# Shaping a nanobody interface for PqqD

The target is PqqD from Rhodospirillales, a peptide chaperone in pyrroloquinoline quinone biosynthesis. Its site for this binder, a 113-residue nanobody, consists of helical stretches and the loop that joins them.

Target sequence: MRRAVGPAGRAAPRLCRARQHPARRLRARGAAVSAAPEAAPSRPRLAPGSRMRWDEARQSWVVLAPERVILLDETAHEIVRRCDGTATVAEIVADLARSFEADPGEVEGDVLALIDDLTAKRILAP

Starting nanobody: EVQLVESGGGVVQPGGSLRLSCVASRILDDSTLMAWYRQTPGNQRDWLATIYGADDTNYADSVKGRFTVSRDNAKNTVYLQMNSLRPEDTALYYCRDFNYGYWGQGTLVTVSS

Modelled complex:
Amino acid sequence: MRRAVGPAGRAAPRLCRARQHPARRLRARGAAVSAAPEAAPSRPRLAPGSRMRWDEARQSWVVLAPERVILLDETAHEIVRRCDGTATVAEIVADLARSFEADPGEVEGDVLALIDDLTAKRILAP
Amino acid sequence: EVQLVESGGGVVQPGGSLRLSCVASRILDDSTLMAWYRQTPGNQRDWLATIYGADDTNYADSVKGRFTVSRDNAKNTVYLQMNSLRPEDTALYYCRDFNYGYWGQGTLVTVSS
Repeated sequence: MRRAVGPAGRAAPRLCRARQHPARRLRARGAAVSAAPEAAPSRPRLAPGSRMRWDEARQSWVVLAPERVILLDETAHEIVRRCDGTATVAEIVADLARSFEADPGEVEGDVLALIDDLTAKRILAP
Repeated sequence: EVQLVESGGGVVQPGGSLRLSCVASRILDDSTLMAWYRQTPGNQRDWLATIYGADDTNYADSVKGRFTVSRDNAKNTVYLQMNSLRPEDTALYYCRDFNYGYWGQGTLVTVSS
């Protein structure tokens, strides 16, 4: 259940389901983190030359990149708009999970998958 | 290496209360995201509650109003206060540190008459 979108302005009601933890999790985890704490945590942002905007013709948020246009569904939009170079992935997950009253493990899976995909496409920079 | 140790589980009657603890081997700071989950055999872990920083909390509908998550920075410990327990709350309870991706080993709660 859900939660519903309220006048509070949260638009992605099913950002996550409490159905599974993907996994990333890491070793067995309990110990997946290999990186030194000091590899500073990633603070994703749109890559230079890319920007997000509302596309009236498509009635959708898009990212305009130098060589392509990427359509963002509601979940992707909520993630990308928080990728502003100032928030770590953990902070983005915390904000999304709170805003949508969602399982932070499912939110984390969605966030990491999208960031990985968009970084590979050079739309986001770590 | 960061480790998490849950404790406080046990056997309790329906309607009873328990307080679970999750002790971390690191200092908990304002950017720490911790959550509680539970799991029954053969099922995936279900999210219960989240605490970000010292007091930014959120709960699954199934436990809202009955469970409270809190944190004691001096002891590097996150708590789950569970009230009005029901037989369906019987499960293995885990905490997770999202900043490092670690899980604890779990503490068993049994609610039975």

Every structure and binding effect described here is a computer prediction, not a measurement. Residues are numbered sequentially along each chain, without an antibody scheme. Each trial modifies the reference, the best design so far, and is compared with it.

## The CDRs against the target's helices

Is L33D predicted to be bad news for binding? Yes, very bad news. In the starting design, CDR1 residue Leu33 rests against the target's Val93 and Ala94. With aspartate there, no reliable complex emerges, probably because a carboxylate gives up water at this nonpolar patch and gets little in return.

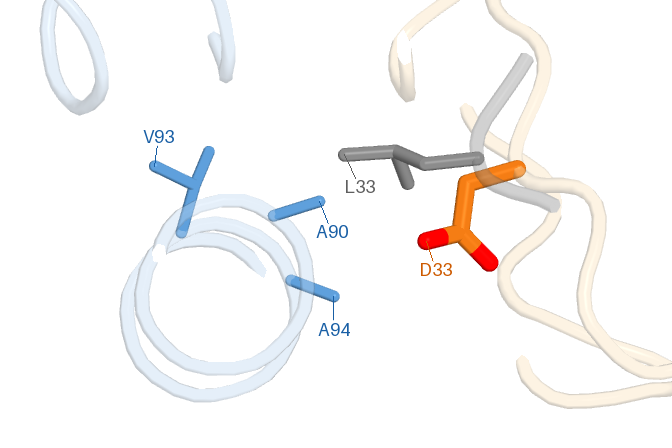
L33D near target Ala90, Val93 and Ala94, with the old side chain gray, the new one orange and target residues blue. These views use one predicted model apiece and draw its polar contacts as dashes; some don't hold up in repeat predictions, and the text doesn't count them.

Are Y52R and R96M together deleterious to predicted binding? Yes, severely. The binder's Tyr52, in CDR2, lies against target Ala94, while its Arg96, in CDR3, forms a salt bridge with target Glu108. The variant cannot be placed with confidence. Methionine has no charge to sustain that bridge, but either substitution could be responsible.

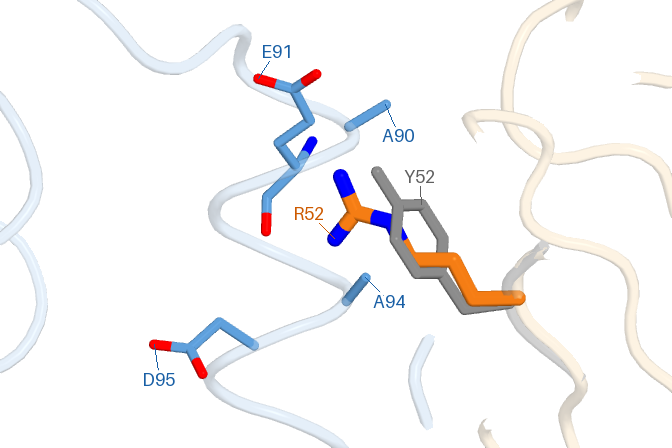
Y52R beside target Ala90, Glu91, Ala94 and Asp95.

Any predicted binding penalty from L33R with Y100S? Yes, a heavy one, and the binding geometry becomes uncertain. The binder's Tyr100 only grazes target Val33 and Pro37, whereas its Leu33 makes firm nonpolar contact. A charge at position 33 is again a plausible cause, although the two effects are not separated.

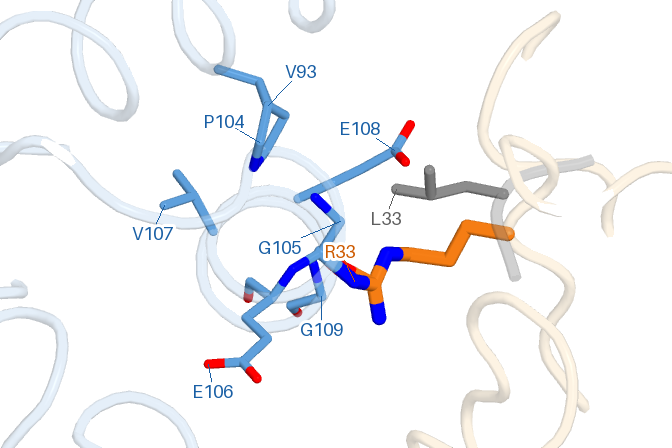
L33R with target Val93 and the stretch from Pro104 to Gly109.

Should we expect F98D to be bad news for binding? Yes, by a wide margin. The ring of CDR3 residue Phe98 covers target Pro104, Gly105 and Glu108. Aspartate yields no dependable pose, presumably because it removes that broad surface and brings a negative charge close to the glutamate.

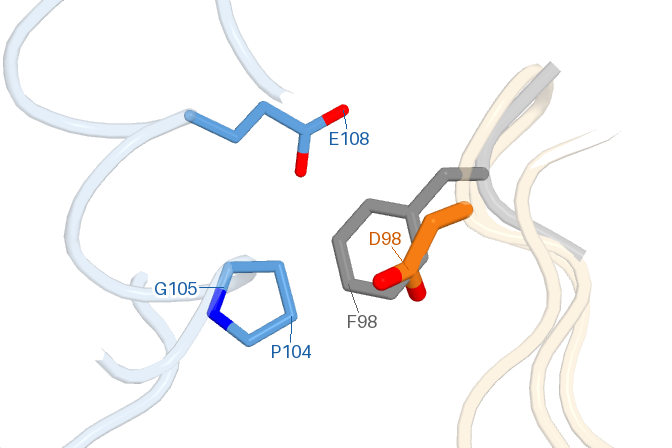
F98D facing target Pro104, Gly105 and Glu108.

Are A54V and G101R deleterious to modelled binding? No, they are advantageous. Binder position 54 has no steady target contact before or after. The binder's Gly101 brushes target Val33; in the shifted pose, Arg101 lightly touches target Arg27, Glu108 and Leu112. Attraction to the glutamate may help, but such faint contacts cannot assign the credit. Both substitutions enter the reference.

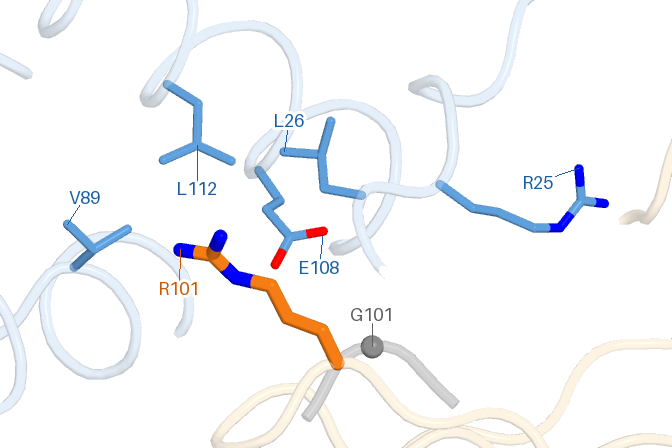
G101R among target Arg25, Leu26, Val89, Glu108 and Leu112.

## Around the target's loop and Glu108

Any computed penalty from F98T with Y102M? Yes, a large one. The binder gives up two rings, Phe98 over target Pro104, Gly105 and Glu108, and Tyr102 against target Val33, and no trustworthy complex results. Threonine may be too small to replace phenylalanine, though its effect is not isolated.

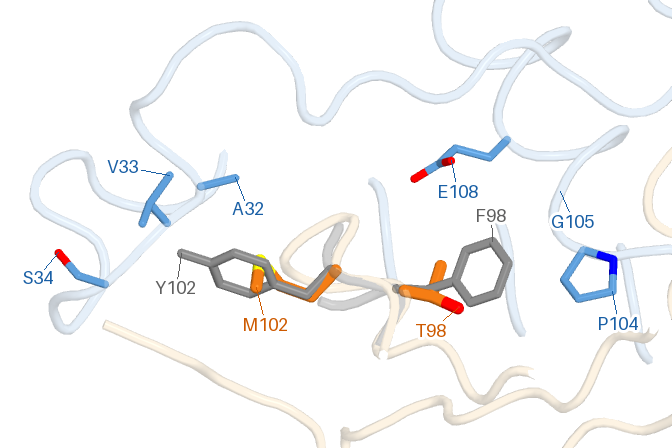
F98T and Y102M with target Val33, Pro104, Gly105 and Glu108.

Is T50L with R96Y bad news for predicted binding? No, neither good nor bad, so the reference stays. The binder's Leu50 sits against target Pro104, as threonine does. Its Tyr96 replaces the salt bridge to target Glu108 with a hydrogen bond and packing.

As the pose shifts, binder Leu33 reaches target Ala90, and binder Tyr52 gains packing and a hydrogen bond with target Glu91. Meanwhile, binder Trp47 and Asp56 lose their packing against target Ala102 and Arg98, respectively. The gains and losses seem to cancel.

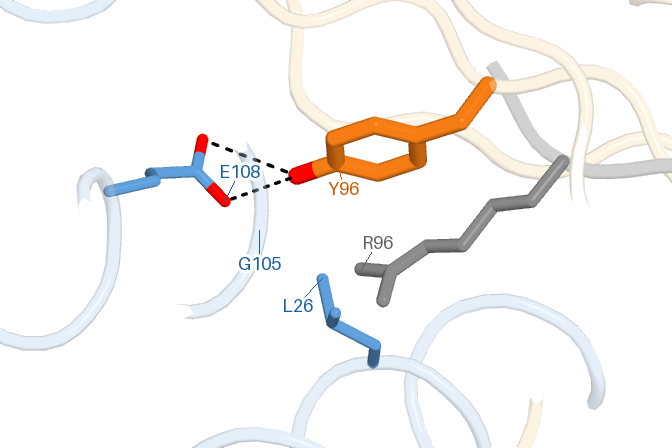
R96Y near target Leu26, Gly105 and Glu108.

Is N58Y expected to be deleterious to binding? Yes, strongly. CDR2 residue Asn58 only skims target Ala97, Arg98 and Glu101, yet tyrosine leaves the nanobody without a convincing placement. The ring may be hard to accommodate, but those light contacts do not explain so large a loss.

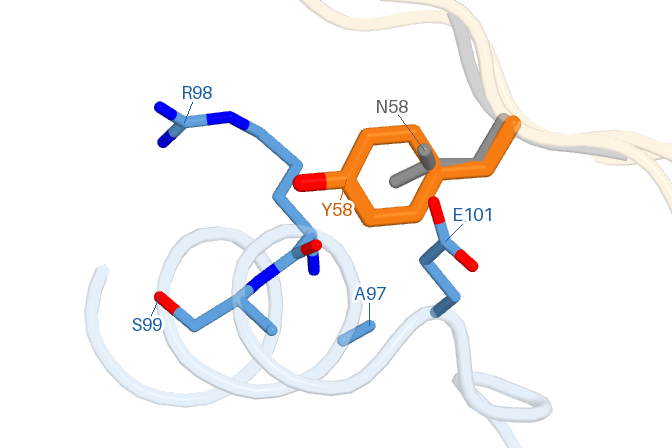
N58Y beside target Ala97, Arg98, Ser99 and Glu101.

Any modelled binding penalty from R96N? Yes, a steep one, with no reliable pose. Asparagine is neutral and probably too short to reach target Glu108, the salt-bridge partner of binder Arg96. Since tyrosine is tolerated here alongside T50L, reaching the glutamate with a hydrogen-bond donor may matter more than charge itself.

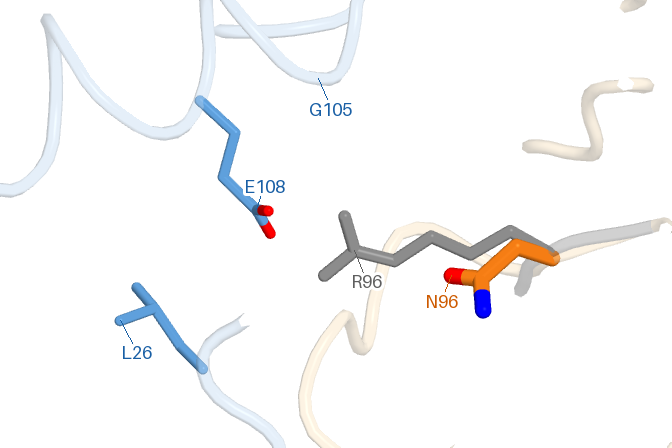
R96N with target Leu26, Gly105 and Glu108.

Is F98Y bad news for computed binding? Yes, very much so. Adding just a hydroxyl to the binder's Phe98 makes the whole arrangement uncertain. The fit against target Pro104, Gly105 and Glu108 may offer neither room nor a partner for that polar group.

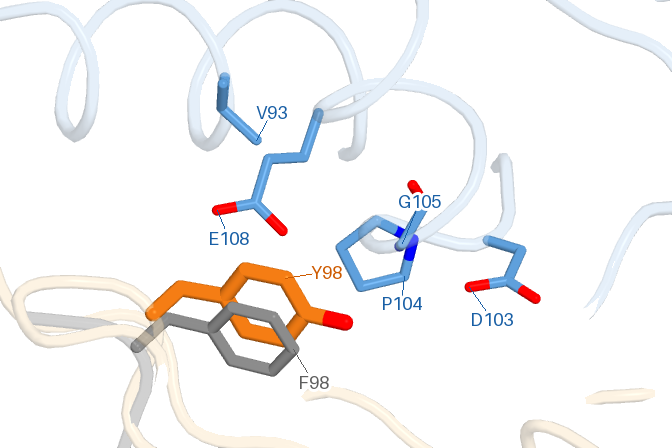
F98Y among target Val93, Asp103, Pro104, Gly105 and Glu108.

Is N99F predicted to be deleterious? Yes, highly. CDR3 residue Asn99 makes only glancing contact with target Ala90, and the variant has no credible docking arrangement. The contacts give no clear reason; a bulky ring might disturb the loop that carries the binder's Phe98.

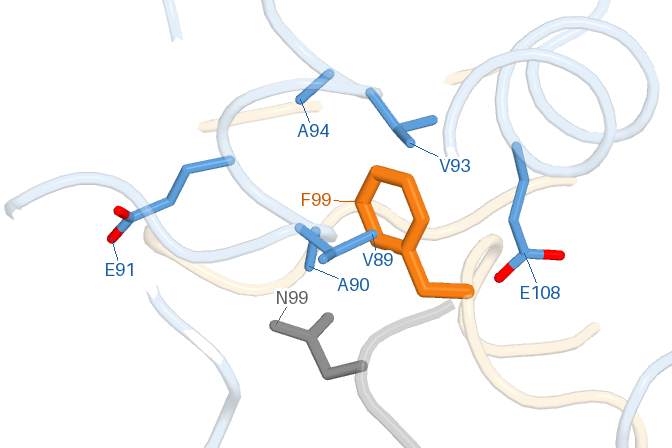
N99F near target Val89, Ala90, Val93 and Ala94.

Any expected binding penalty from N58A with F98W? Yes, a severe one, and the complex is no longer well defined. Alanine trims the binder's lightly engaged Asn58, while tryptophan enlarges the ring facing target Pro104, Gly105 and Glu108. Crowding would agree with the F98Y result, but N58A may contribute too.

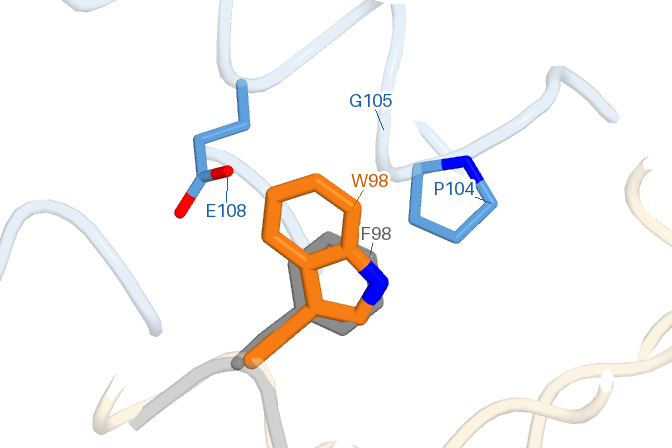
F98W facing target Pro104, Gly105 and Glu108.

## CDR2, CDR1 and the rim of the site

Is Y52I bad news for modelled binding? No, it is good news. The binder's Tyr52 rests on target Ala94, whereas Ile52 meets both Ala94 and Arg98. The pose shifts, bringing binder Leu33 onto target Pro104 and letting binder Asn58 hydrogen-bond to the backbone of target Glu101. A compact, branched side chain apparently lets its neighbours settle more favorably. Ile52 joins the reference.

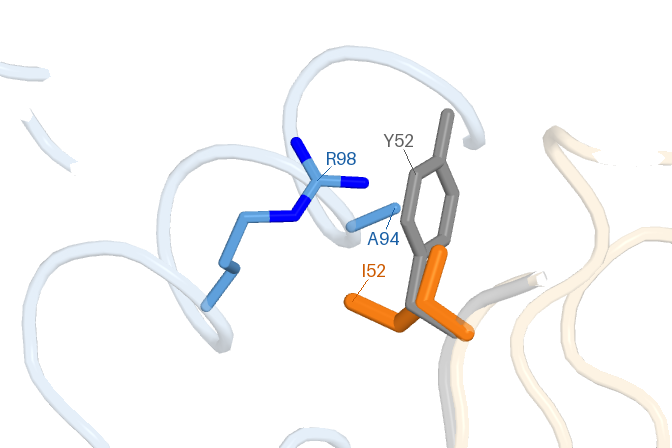
Y52I beside target Ala94 and Arg98.

Is D29P deleterious to computed binding? No, it is advantageous, and it is carried forward. Neither residue at this CDR1 position touches the target steadily, so contacts do not explain the gain. The pose does move, and proline may help by restricting the loop's shape.

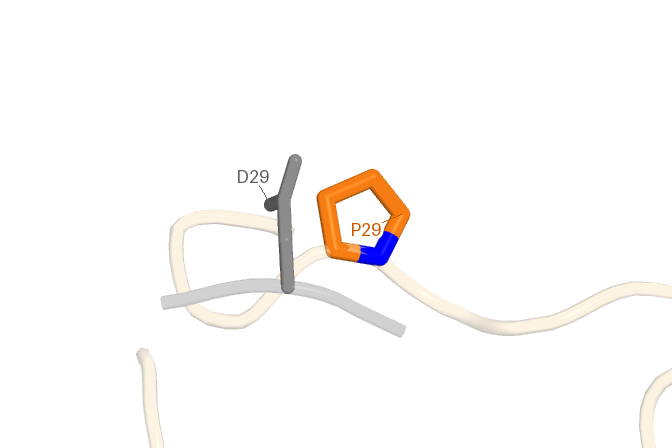
D29P, with no target residue close enough to be drawn.

Any predicted penalty from I52M with Y100R? Yes, a penalty. The pose shifts, and binder Met52 only brushes target Ala94 and Arg98, where isoleucine sits firmly. Binder position 100 has no steady contact in either form. Looser packing by the flexible methionine is the likelier cause, though it is not tested alone.

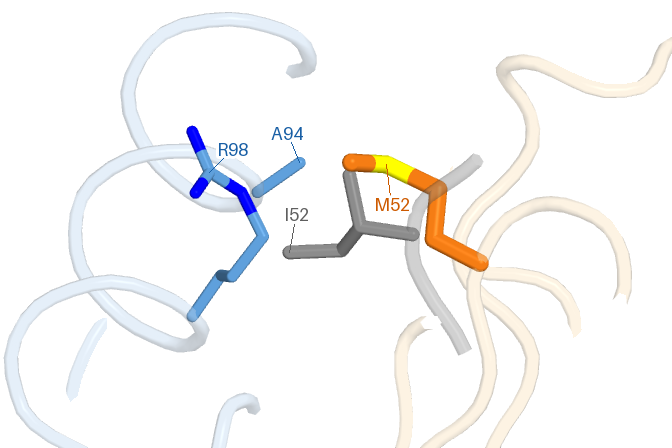
I52M beside target Ala94 and Arg98.

Is A35L with F98I expected to be bad news for binding? Yes, very bad news. The binder's Ala35 just reaches target Pro104, which its Phe98 also covers. Enlarging one side chain while removing the other's flat ring leaves no dependable pose, perhaps because the surface around that proline no longer matches it.

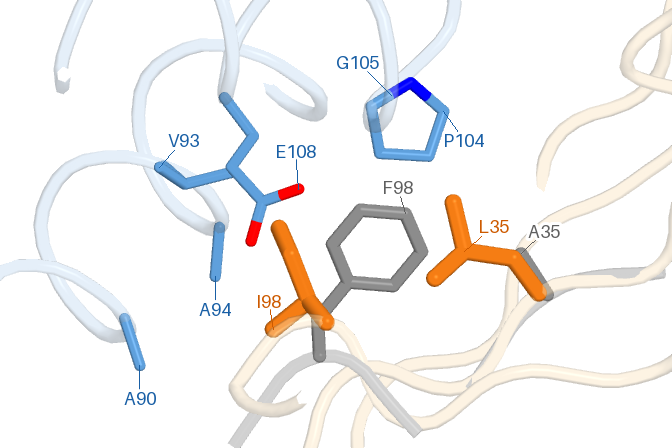
F98I and A35L with target Val93, Pro104, Gly105 and Glu108.

Are D56W and Y102G deleterious to predicted binding? No, they are advantageous, and both enter the reference. The binder's Asp56 has packing and a salt bridge with target Arg98; Trp56 keeps only the packing. By now, binder position 102 has no steady contact as either tyrosine or glycine.

The pose shifts, and binder Asn58 loses its packing against target Glu101. A broad indole lying against arginine could outweigh these losses, but the gain belongs to the pair.

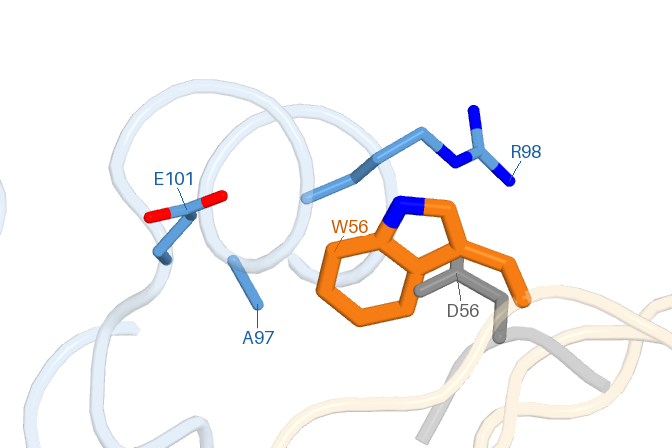
D56W near target Ala97, Arg98 and Glu101.

Any computed binding penalty from L33Y? Yes, a large one. The binder's Leu33 now contacts target Ala94 and Pro104, and tyrosine leaves its placement uncertain. Taken with the aspartate and arginine variants, this suggests a space suited to a medium-sized nonpolar side chain.

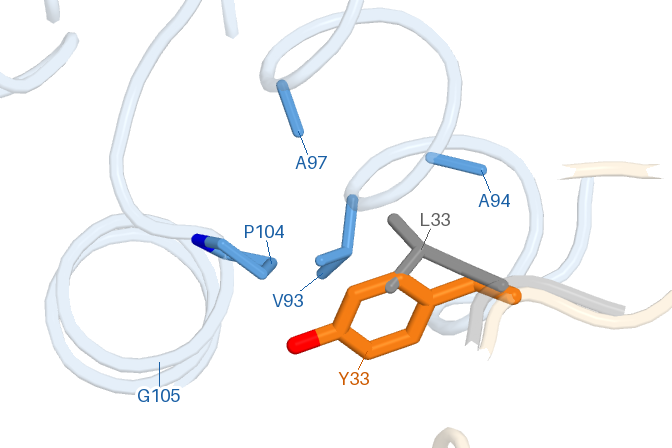
L33Y among target Val93, Ala94, Ala97 and Pro104.

Is N58K with R101Y bad news for predicted binding? Yes, it is far worse. Binder Lys58 exchanges asparagine's hydrogen bond to the backbone of target Glu101 for packing and a salt bridge with that residue. Binder Arg101 by now lies against target Glu108 and forms a salt bridge with it; Tyr101 contacts target Pro37 and Glu108 but cannot pair charges. The new bridge apparently fails to repay what is lost, though neither substitution is isolated.

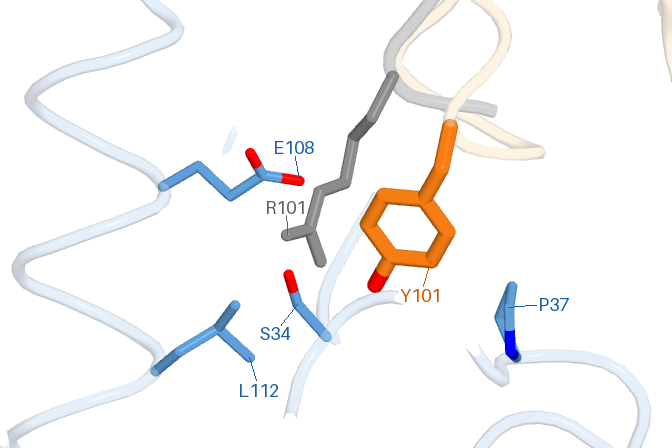
R101Y with target Ser34, Pro37, Glu108 and Leu112.

## The whole interface

The best design is the reference established by D56W and Y102G, which also carries D29P, Y52I, A54V and G101R. It is predicted to bind far better than the starting nanobody, and its interface is modelled with confidence.

Final nanobody: EVQLVESGGGVVQPGGSLRLSCVASRILPDSTLMAWYRQTPGNQRDWLATIIGVDWTNYADSVKGRFTVSRDNAKNTVYLQMNSLRPEDTALYYCRDFNYRGWGQGTLVTVSS

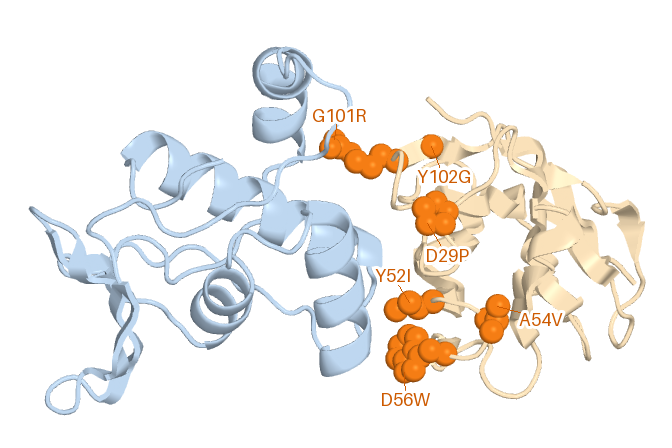
The final complex, with the target pale blue, the binder pale orange and side chains that differ from the start as orange spheres.

The predictions favor a closely fitted nonpolar centre: binder Leu33 against target Ala94 and Pro104, and binder Phe98 across target Pro104, Gly105 and Glu108. Two framework residues, never varied, support it. Tyr37 hydrogen-bonds to target Asp103 and the Gly105 backbone, and Trp47 lies against target Asp103 and Pro104.

In CDR2, they favor a branched Ile52 on target Ala94 and Arg98, an aromatic Trp56 on that arginine (tested only with Y102G), and a small polar Asn58 at the backbone of target Glu101. Target Glu108 appears to suit long hydrogen-bond donors, here the binder's Arg96 and Arg101. Away from the contacts, proline is preferred to aspartate at binder position 29.

On the binder, the predictions argue against charge or a large ring at position 33, any of the tried replacements for Phe98, a short side chain at 96, and aromatic bulk at 58 or 99.